Nanobody changes against a Planctomycetota HPt domain

The target is an HPt domain-containing protein from Planctomycetota.

Target sequence: MGQAAGRVSATRAAEHGVVRRREWNSMTQTQSDVLVSELAADPDLRDLVELFVQELPKRVVALQAALAKRDYLTMARLSHQLKGSAGGYGFPRISDAAKVLETIVKSRGSDADMEASLNQLADLCAKARATSD

Starting nanobody, numbered sequentially along the chain: QVQLVESGGGLVQAGGTLKLSCAASGSKFPFNPMAWYRQAPGKQRELVASISSYGFTLYADSVKGRFTISKDNAENTLYLRMNSLKPEDTAVYYCKAVRITPDGTLIYWGQGTQVTVSS

Co-folded model of the target and the binder:
Amino acid sequence: MGQAAGRVSATRAAEHGVVRRREWNSMTQTQSDVLVSELAADPDLRDLVELFVQELPKRVVALQAALAKRDYLTMARLSHQLKGSAGGYGFPRISDAAKVLETIVKSRGSDADMEASLNQLADLCAKARATSD
Amino acid sequence: QVQLVESGGGLVQAGGTLKLSCAASGSKFPFNPMAWYRQAPGKQRELVASISSYGFTLYADSVKGRFTISKDNAENTLYLRMNSLKPEDTAVYYCKAVRITPDGTLIYWGQGTQVTVSS
Repeated sequence: MGQAAGRVSATRAAEHGVVRRREWNSMTQTQSDVLVSELAADPDLRDLVELFVQELPKRVVALQAALAKRDYLTMARLSHQLKGSAGGYGFPRISDAAKVLETIVKSRGSDADMEASLNQLADLCAKARATSD
Repeated sequence: QVQLVESGGGLVQAGGTLKLSCAASGSKFPFNPMAWYRQAPGKQRELVASISSYGFTLYADSVKGRFTISKDNAENTLYLRMNSLKPEDTAVYYCKAVRITPDGTLIYWGQGTQVTVSS
């Protein structure tokens, strides 16, 4: 079974400027505009990724509402689901941000720390795109 | 070697309920995500619902509130419970399984099961 017949290779440059200096860190400017799924090149997965991207704002709103109500059990559950799922739709950075939020919630961190972490997660989710148009 | 076998389709009256199953065999590794698609006569195959191995579910707008996707990871079986069926749900329903590896993405399709909803 060749790559074209039943398999689509997903190759990514994982380490832009590996072990790089402060100048390399400033390259986050390109990534701050949009966050394209690592699966974007696979037309057979595009509809799955698009559906995931469409759902993200609703999950962020649900997390924000849970924080406002101090419903930490719901926050832990929702952040856990995003942590475990986002990578499978090609968004490892969203998965990582959800892990940070889940950790703060489960360790009984402050509401201010939860809000800061949730804002970071929300920013990534708002930038998420299924394609690199 | 990997085989997806759908079952549970049939003829049902509008308002009825069906439960589809998709048994996956021939893989040592779990699939993530798995999904249901459908294709009505003369139309393109469309995504209906998907589920991750972590239980994160997604639904097309046309089926939200009526369909429930679920998965038994121990049996490697995907389900779709369809309530409040409408004639426009008439289609061949297909199971899709995805496995993402460092070398690429493996995609498998079942052969489909017919669902016919009469008015």

All structures and binding outcomes here are computer predictions, not measurements.

Round 1. A basic question first: what does I100R do to affinity for the target? Result: It raises predicted affinity. In the binder's CDR3, Ile100 rests against target loop residue Leu39 and nearby Gly88. Arginine keeps those contacts, adds a salt bridge to target Glu38 and hydrogen-bonds to the Gly87 backbone. Its long stem and charged tip appear to suit a greasy spot bordered by polar groups. Binder Asn32 also gains a hydrogen bond to the target's Gly84 backbone. This design becomes the parent.

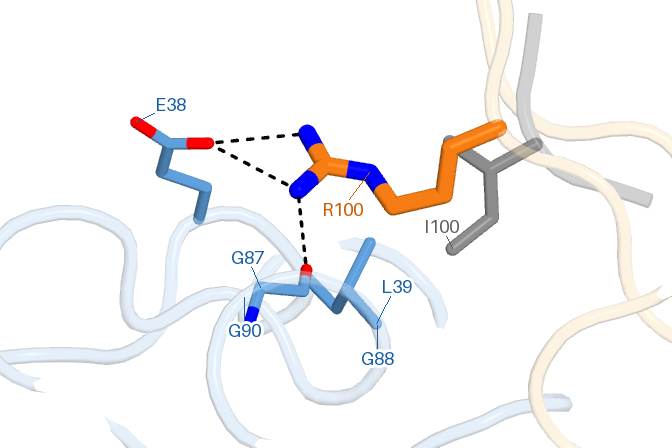
I100R near target Glu38, Leu39, Gly87 and Gly88, with the old side chain gray, the new one orange and target residues blue. These views use one predicted model apiece and draw its polar contacts as dashes; a bond that most other predictions lack is treated as absent in the text.

Round 2. I'm worried R100V might wreck binding. Should I be? Result: Yes, binding is predicted to worsen. Valine only grazes target Gly88, giving up the links to Glu38, Leu39 and Gly87. It is probably too short to reach them, and it cannot form a salt bridge. The parent keeps Arg100.

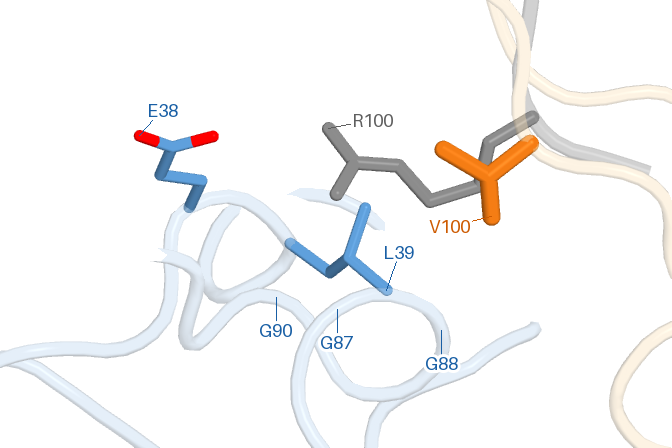
R100V beside target Glu38, Leu39, Gly87 and Gly88.

Round 3. Would N32D together with G55D help or hurt the interaction? Result: Help, according to the prediction. In CDR1, Asp32 loses the hydrogen bond asparagine made to the target's Gly84 backbone and now just brushes that residue. In CDR2, Asp55 skims target Gln81, as glycine did. Binder Arg100 also loses its packing against target Gly88. These contacts do not explain the gain, and neither change can be credited alone. Both pass into the new parent.

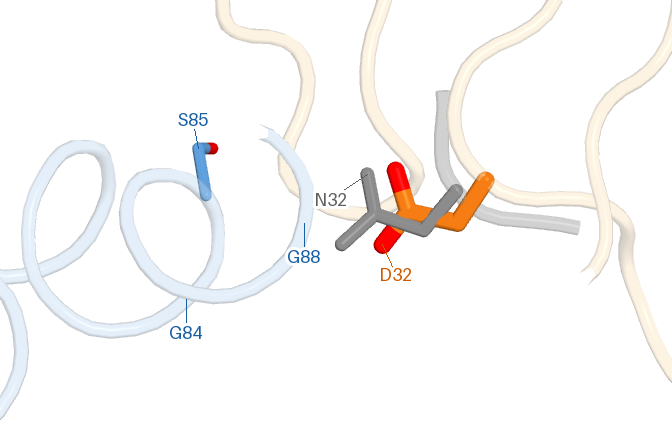
N32D with target Gly84, Ser85 and Gly88.

Round 4. Statement: S52T with Y54R would impair recognition of the target. True? Result: True, predicted recognition is severely impaired. In CDR2, Ser52 hydrogen-bonds to target Ser85, while Tyr54 lies against helix residues His80 and Gly84. Thr52 trades its bond for contact with target Tyr89, and Arg54 hardly reaches Gly84. Binder Phe56 also loses hold of target Glu55, Gln81 and Leu82. The loop seems to fit less closely, despite a new salt bridge from binder Lys64 to Glu55. The blame cannot be divided, and the parent stands.

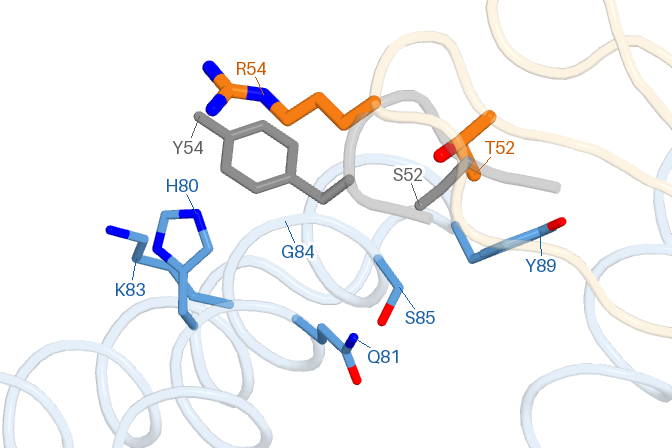
S52T and Y54R near target His80, Gln81, Gly84, Ser85 and Tyr89.

Round 5. What do P33M and A35W together do to affinity? Result: They sharply reduce predicted affinity. Both CDR1 side chains gain contacts: Met33 adds target Leu48 and Gly88 to proline's Tyr89, and Trp35 presses on target Leu45 and Leu48, where alanine only skimmed Leu48. However, binder Tyr37 loses its hydrogen bond and packing with target Asp47, and binder Lys96 loses its bond to the Asp44 backbone. The added bulk may push these polar partners apart. Neither change is kept.

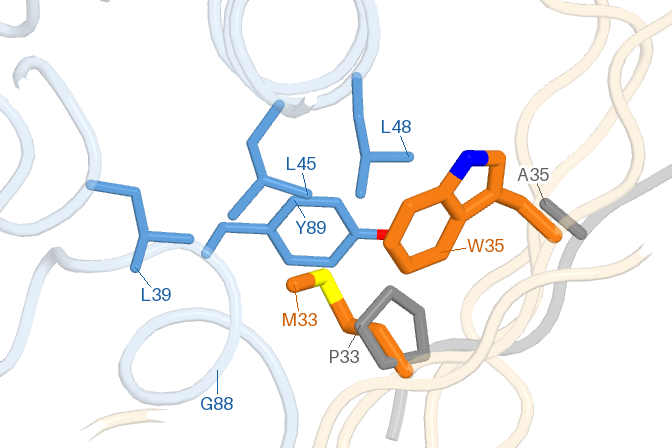
P33M and A35W among target Leu45, Leu48, Gly88 and Tyr89.

Round 6. Should I worry that D55S might wreck binding? Result: No, it seems to leave predicted binding alone. Aspartate and serine at this CDR2 position both make only glancing contact with target Gln81, so the negative charge appears dispensable. The parent retains Asp55.

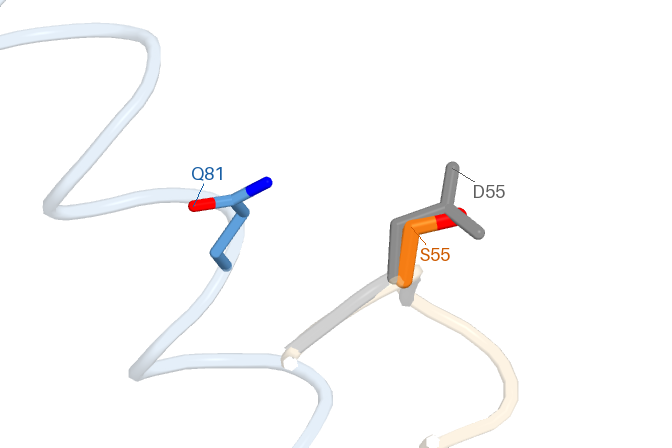
D55S next to target Gln81.

Round 7. Would L58D help or hurt the interaction? Result: Hurt, and the predicted loss is large. Leu58 in CDR2 nestles among target Leu51, Phe52, Glu55 and Tyr89. Aspartate lets go of both aromatic rings and brings its negative charge close to Glu55. It gains a salt bridge to target Arg59, but the hydrogen bonds from binder Ser50 to target Tyr89 and binder Ser52 to target Ser85 disappear. This largely hydrophobic patch probably accommodates an acid poorly. Leu58 stays.

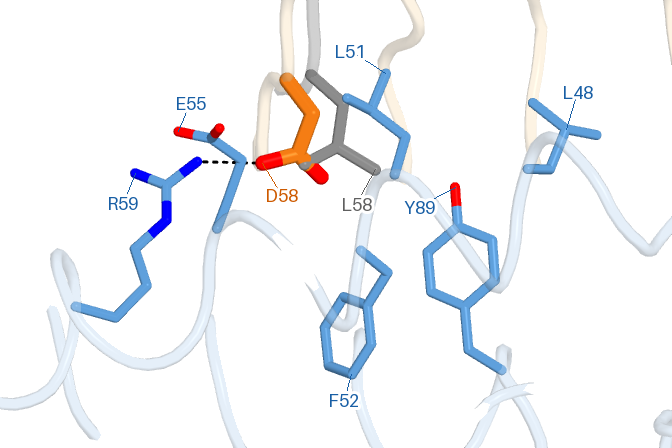
L58D among target Leu51, Phe52, Glu55, Arg59 and Tyr89.

Round 8. Statement: P33I would impair recognition of the target. True? Result: Not true; recognition is predicted to improve. In CDR1, isoleucine keeps proline's contact with target Tyr89 and also reaches Leu48, while binder Arg100 settles back against target Gly88. Fuller hydrophobic packing is the likely benefit. Methionine reached Leu48 too in round 5, but alongside Trp35 and with polar bonds lost nearby. The design with Ile33 is the new parent.

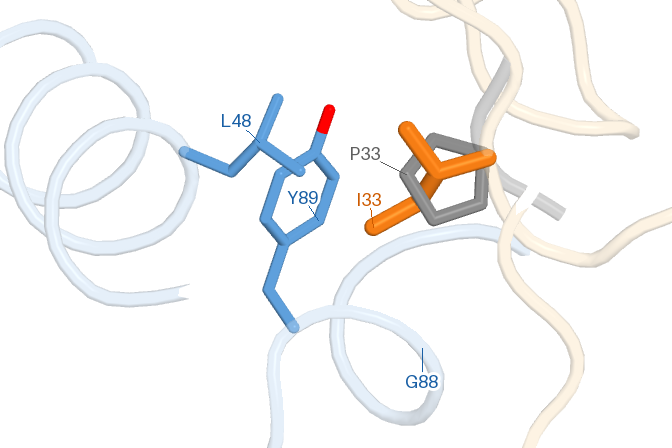
P33I near target Leu48, Gly88 and Tyr89, with the old binder laid onto the new pose.

Round 9. What does Y54K do to affinity for the target? Result: It lowers predicted affinity. Tyr54 in CDR2 covers target His80 and Gly84, whereas lysine touches only Gly84, and the binder shifts position. A flat ring probably lies on this helix surface better than a flexible, positive chain, which also fits the poor contact of Arg54 in round 4. Tyr54 remains.

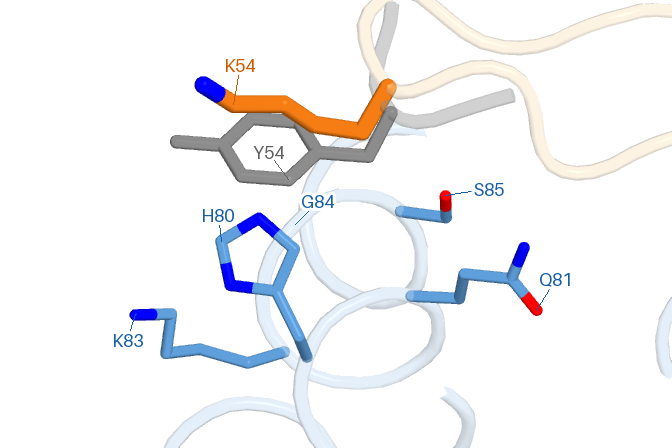
Y54K beside target His80, Gln81 and Gly84.

Round 10. Might S52N wreck binding? Result: No, predicted binding is about the same. Asparagine preserves this CDR2 position's hydrogen bond to target Ser85, though not the packing. Elsewhere, the bond from binder Ser50 to target Tyr89 and the salt bridge from binder Arg100 to target Glu38 are lost. New backbone hydrogen bonds, linking binder Tyr54 with target Gln81 and Arg100 with target Gly88, may compensate. The parent keeps Ser52.

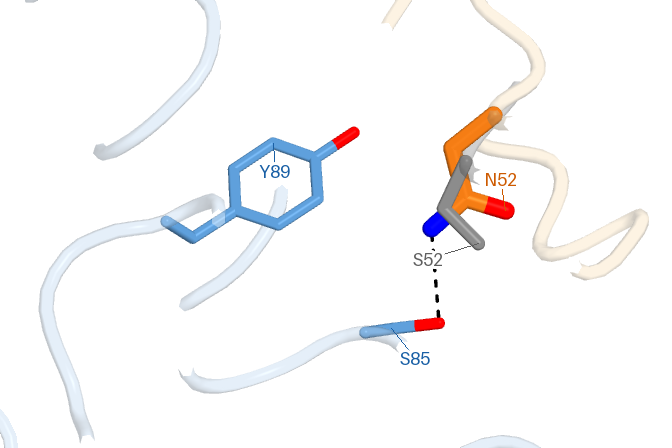
S52N with target Ser85 and Tyr89.

Round 11. Would Y59S help or hurt the interaction? Result: Neither, really, in the prediction. Tyrosine and serine at this end of CDR2 both scarcely touch target Leu51, so the ring seems to contribute little. New contacts from binder Ile107 and Gln111 to target Ser9 and Gly2 bring no evident benefit. The parent is unchanged.

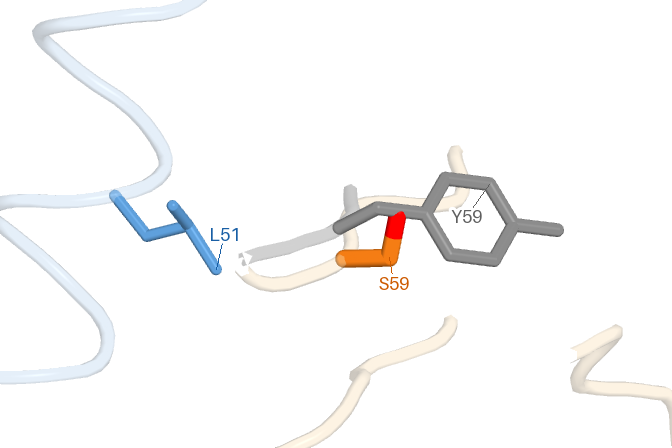
Y59S near target Leu51.

Round 12. Statement: D103I would impair recognition of the target. True? Result: Not true; predicted recognition stays steady. Neither aspartate nor isoleucine at this CDR3 position makes a lasting contact with the target, which probably explains why swapping charge for grease matters so little. Asp103 is retained.

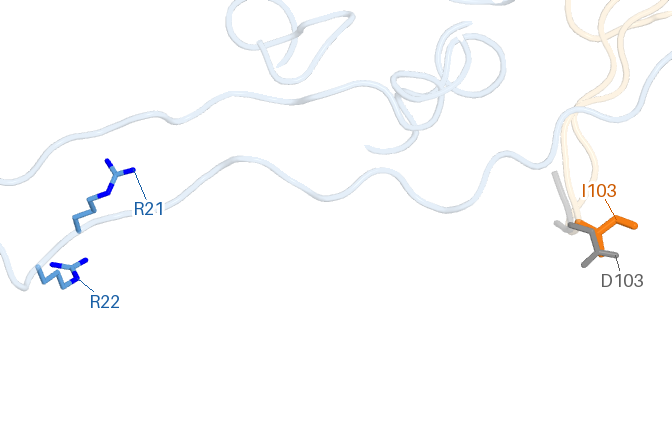
D103I with target Arg21 and Arg22.

Round 13. And what does Y59H do to affinity? Result: It leaves predicted affinity about where it was. Histidine, like tyrosine and serine at this CDR2 position, only brushes target Leu51, again suggesting a tolerant site on the rim of the interface. Tyr59 stays.

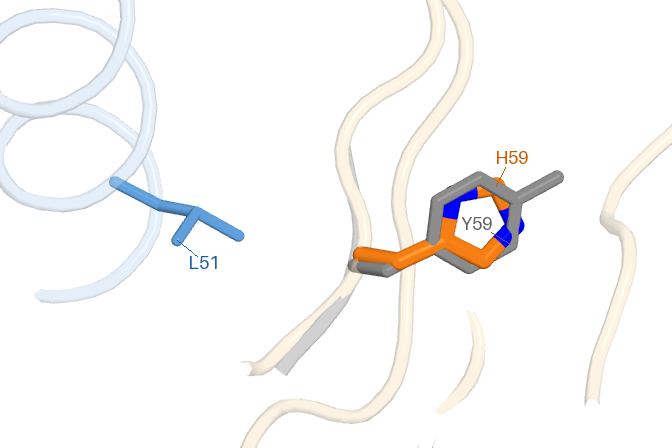
Y59H beside target Leu51.

Round 14. I'm worried S52Y with F56I might wreck binding. Should I be? Result: Yes, binding is predicted to become much worse. In CDR2, Phe56 spans two helical stretches of the target, touching Phe52, Glu55 and Arg59 on one and Gln81, Leu82 and Ser85 on the other. Isoleucine retains only Gln81 and Ser85. Tyr52 replaces serine's bond to Ser85 with one to the target's Gly84 backbone and spreads over Gly88 and Tyr89. The binder shifts, its Tyr54 leaves target His80 and Gly84, and its Thr57 backbone releases Arg59. Crowding at 52, underfilling at 56, or both could be responsible. The parent stands.

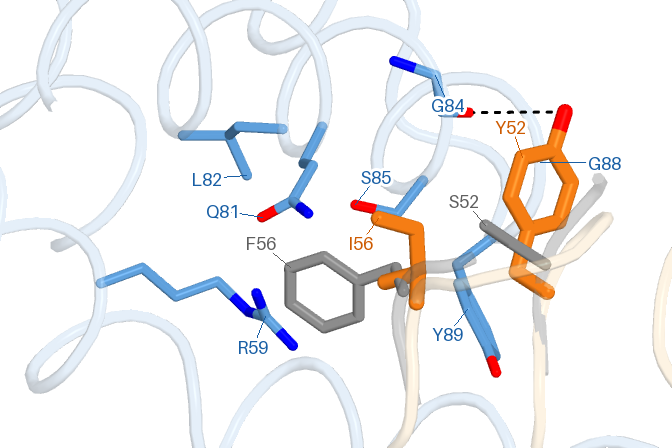
S52Y and F56I near target Arg59, Gln81, Leu82, Gly84, Ser85 and Tyr89.

Round 15. Would L58M together with R100T help or hurt the interaction? Result: Hurt, with a large predicted drop. In CDR2, Met58 keeps leucine's contacts with target Leu51, Phe52, Glu55 and Tyr89. In CDR3, Thr100 loses arginine's links to target Glu38, Gly87 and Gly88 and only grazes Leu39. Binder Lys96 also slips off target Leu48. Round 2 makes the loss of arginine a likely contributor, but methionine is not tried alone and may share the blame. Neither is kept.

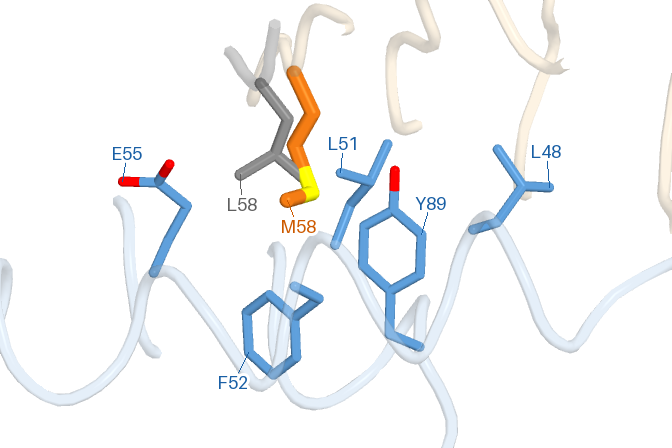
L58M among target Leu51, Phe52, Glu55 and Tyr89.

The best design overall is the parent from round 8, carrying N32D, P33I, G55D and I100R. It is predicted to bind far better than the starting nanobody, with a confidently modelled interface.

Final sequence: QVQLVESGGGLVQAGGTLKLSCAASGSKFPFDIMAWYRQAPGKQRELVASISSYDFTLYADSVKGRFTISKDNAENTLYLRMNSLKPEDTAVYYCKAVRRTPDGTLIYWGQGTQVTVSS

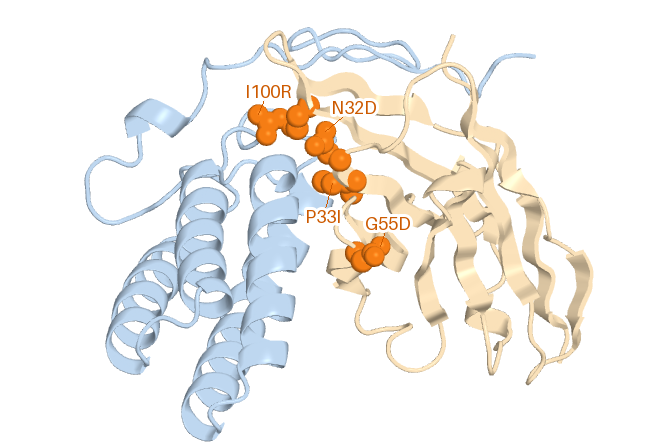
The final complex, with the target pale blue, the binder pale orange and side chains that differ from the start as orange spheres.

What does this target want from a binder? The predictions favor hydrophobic side chains fitted to its helical face: isoleucine at binder position 33 against target Leu48 and Tyr89, and leucine at 58 against Leu51, Phe52 and Tyr89. The best design also has aromatic rings at 54, over target His80 and Gly84, and at 56, between the helices. Binder Leu47, Val98, Thr105 and Ile107, never varied, cover the target's Leu45, Leu48 and Leu51 patch.

Around this core, the predictions favor arginine at binder position 100, reaching target Glu38 and the Gly87 backbone, and a small polar residue at 52, serine or asparagine, bonding to target Ser85. They also favor designs that preserve the hydrogen bonds from binder Tyr37 to target Asp47 and from binder Lys96 to the target's Asp44 backbone. Binder positions 55, 59 and 103 tolerate the substitutions tried, and the acids at 32 and 55 are favored as a pair for reasons that remain unclear.

The predictions disfavor a short side chain at binder position 100, an acid at 58 and a positive chain in place of the ring at 54. They also weigh against adding bulk at 33 and 35 together, or enlarging 52 while shrinking 56: new contacts appear to be of little use when they cost the ones around them.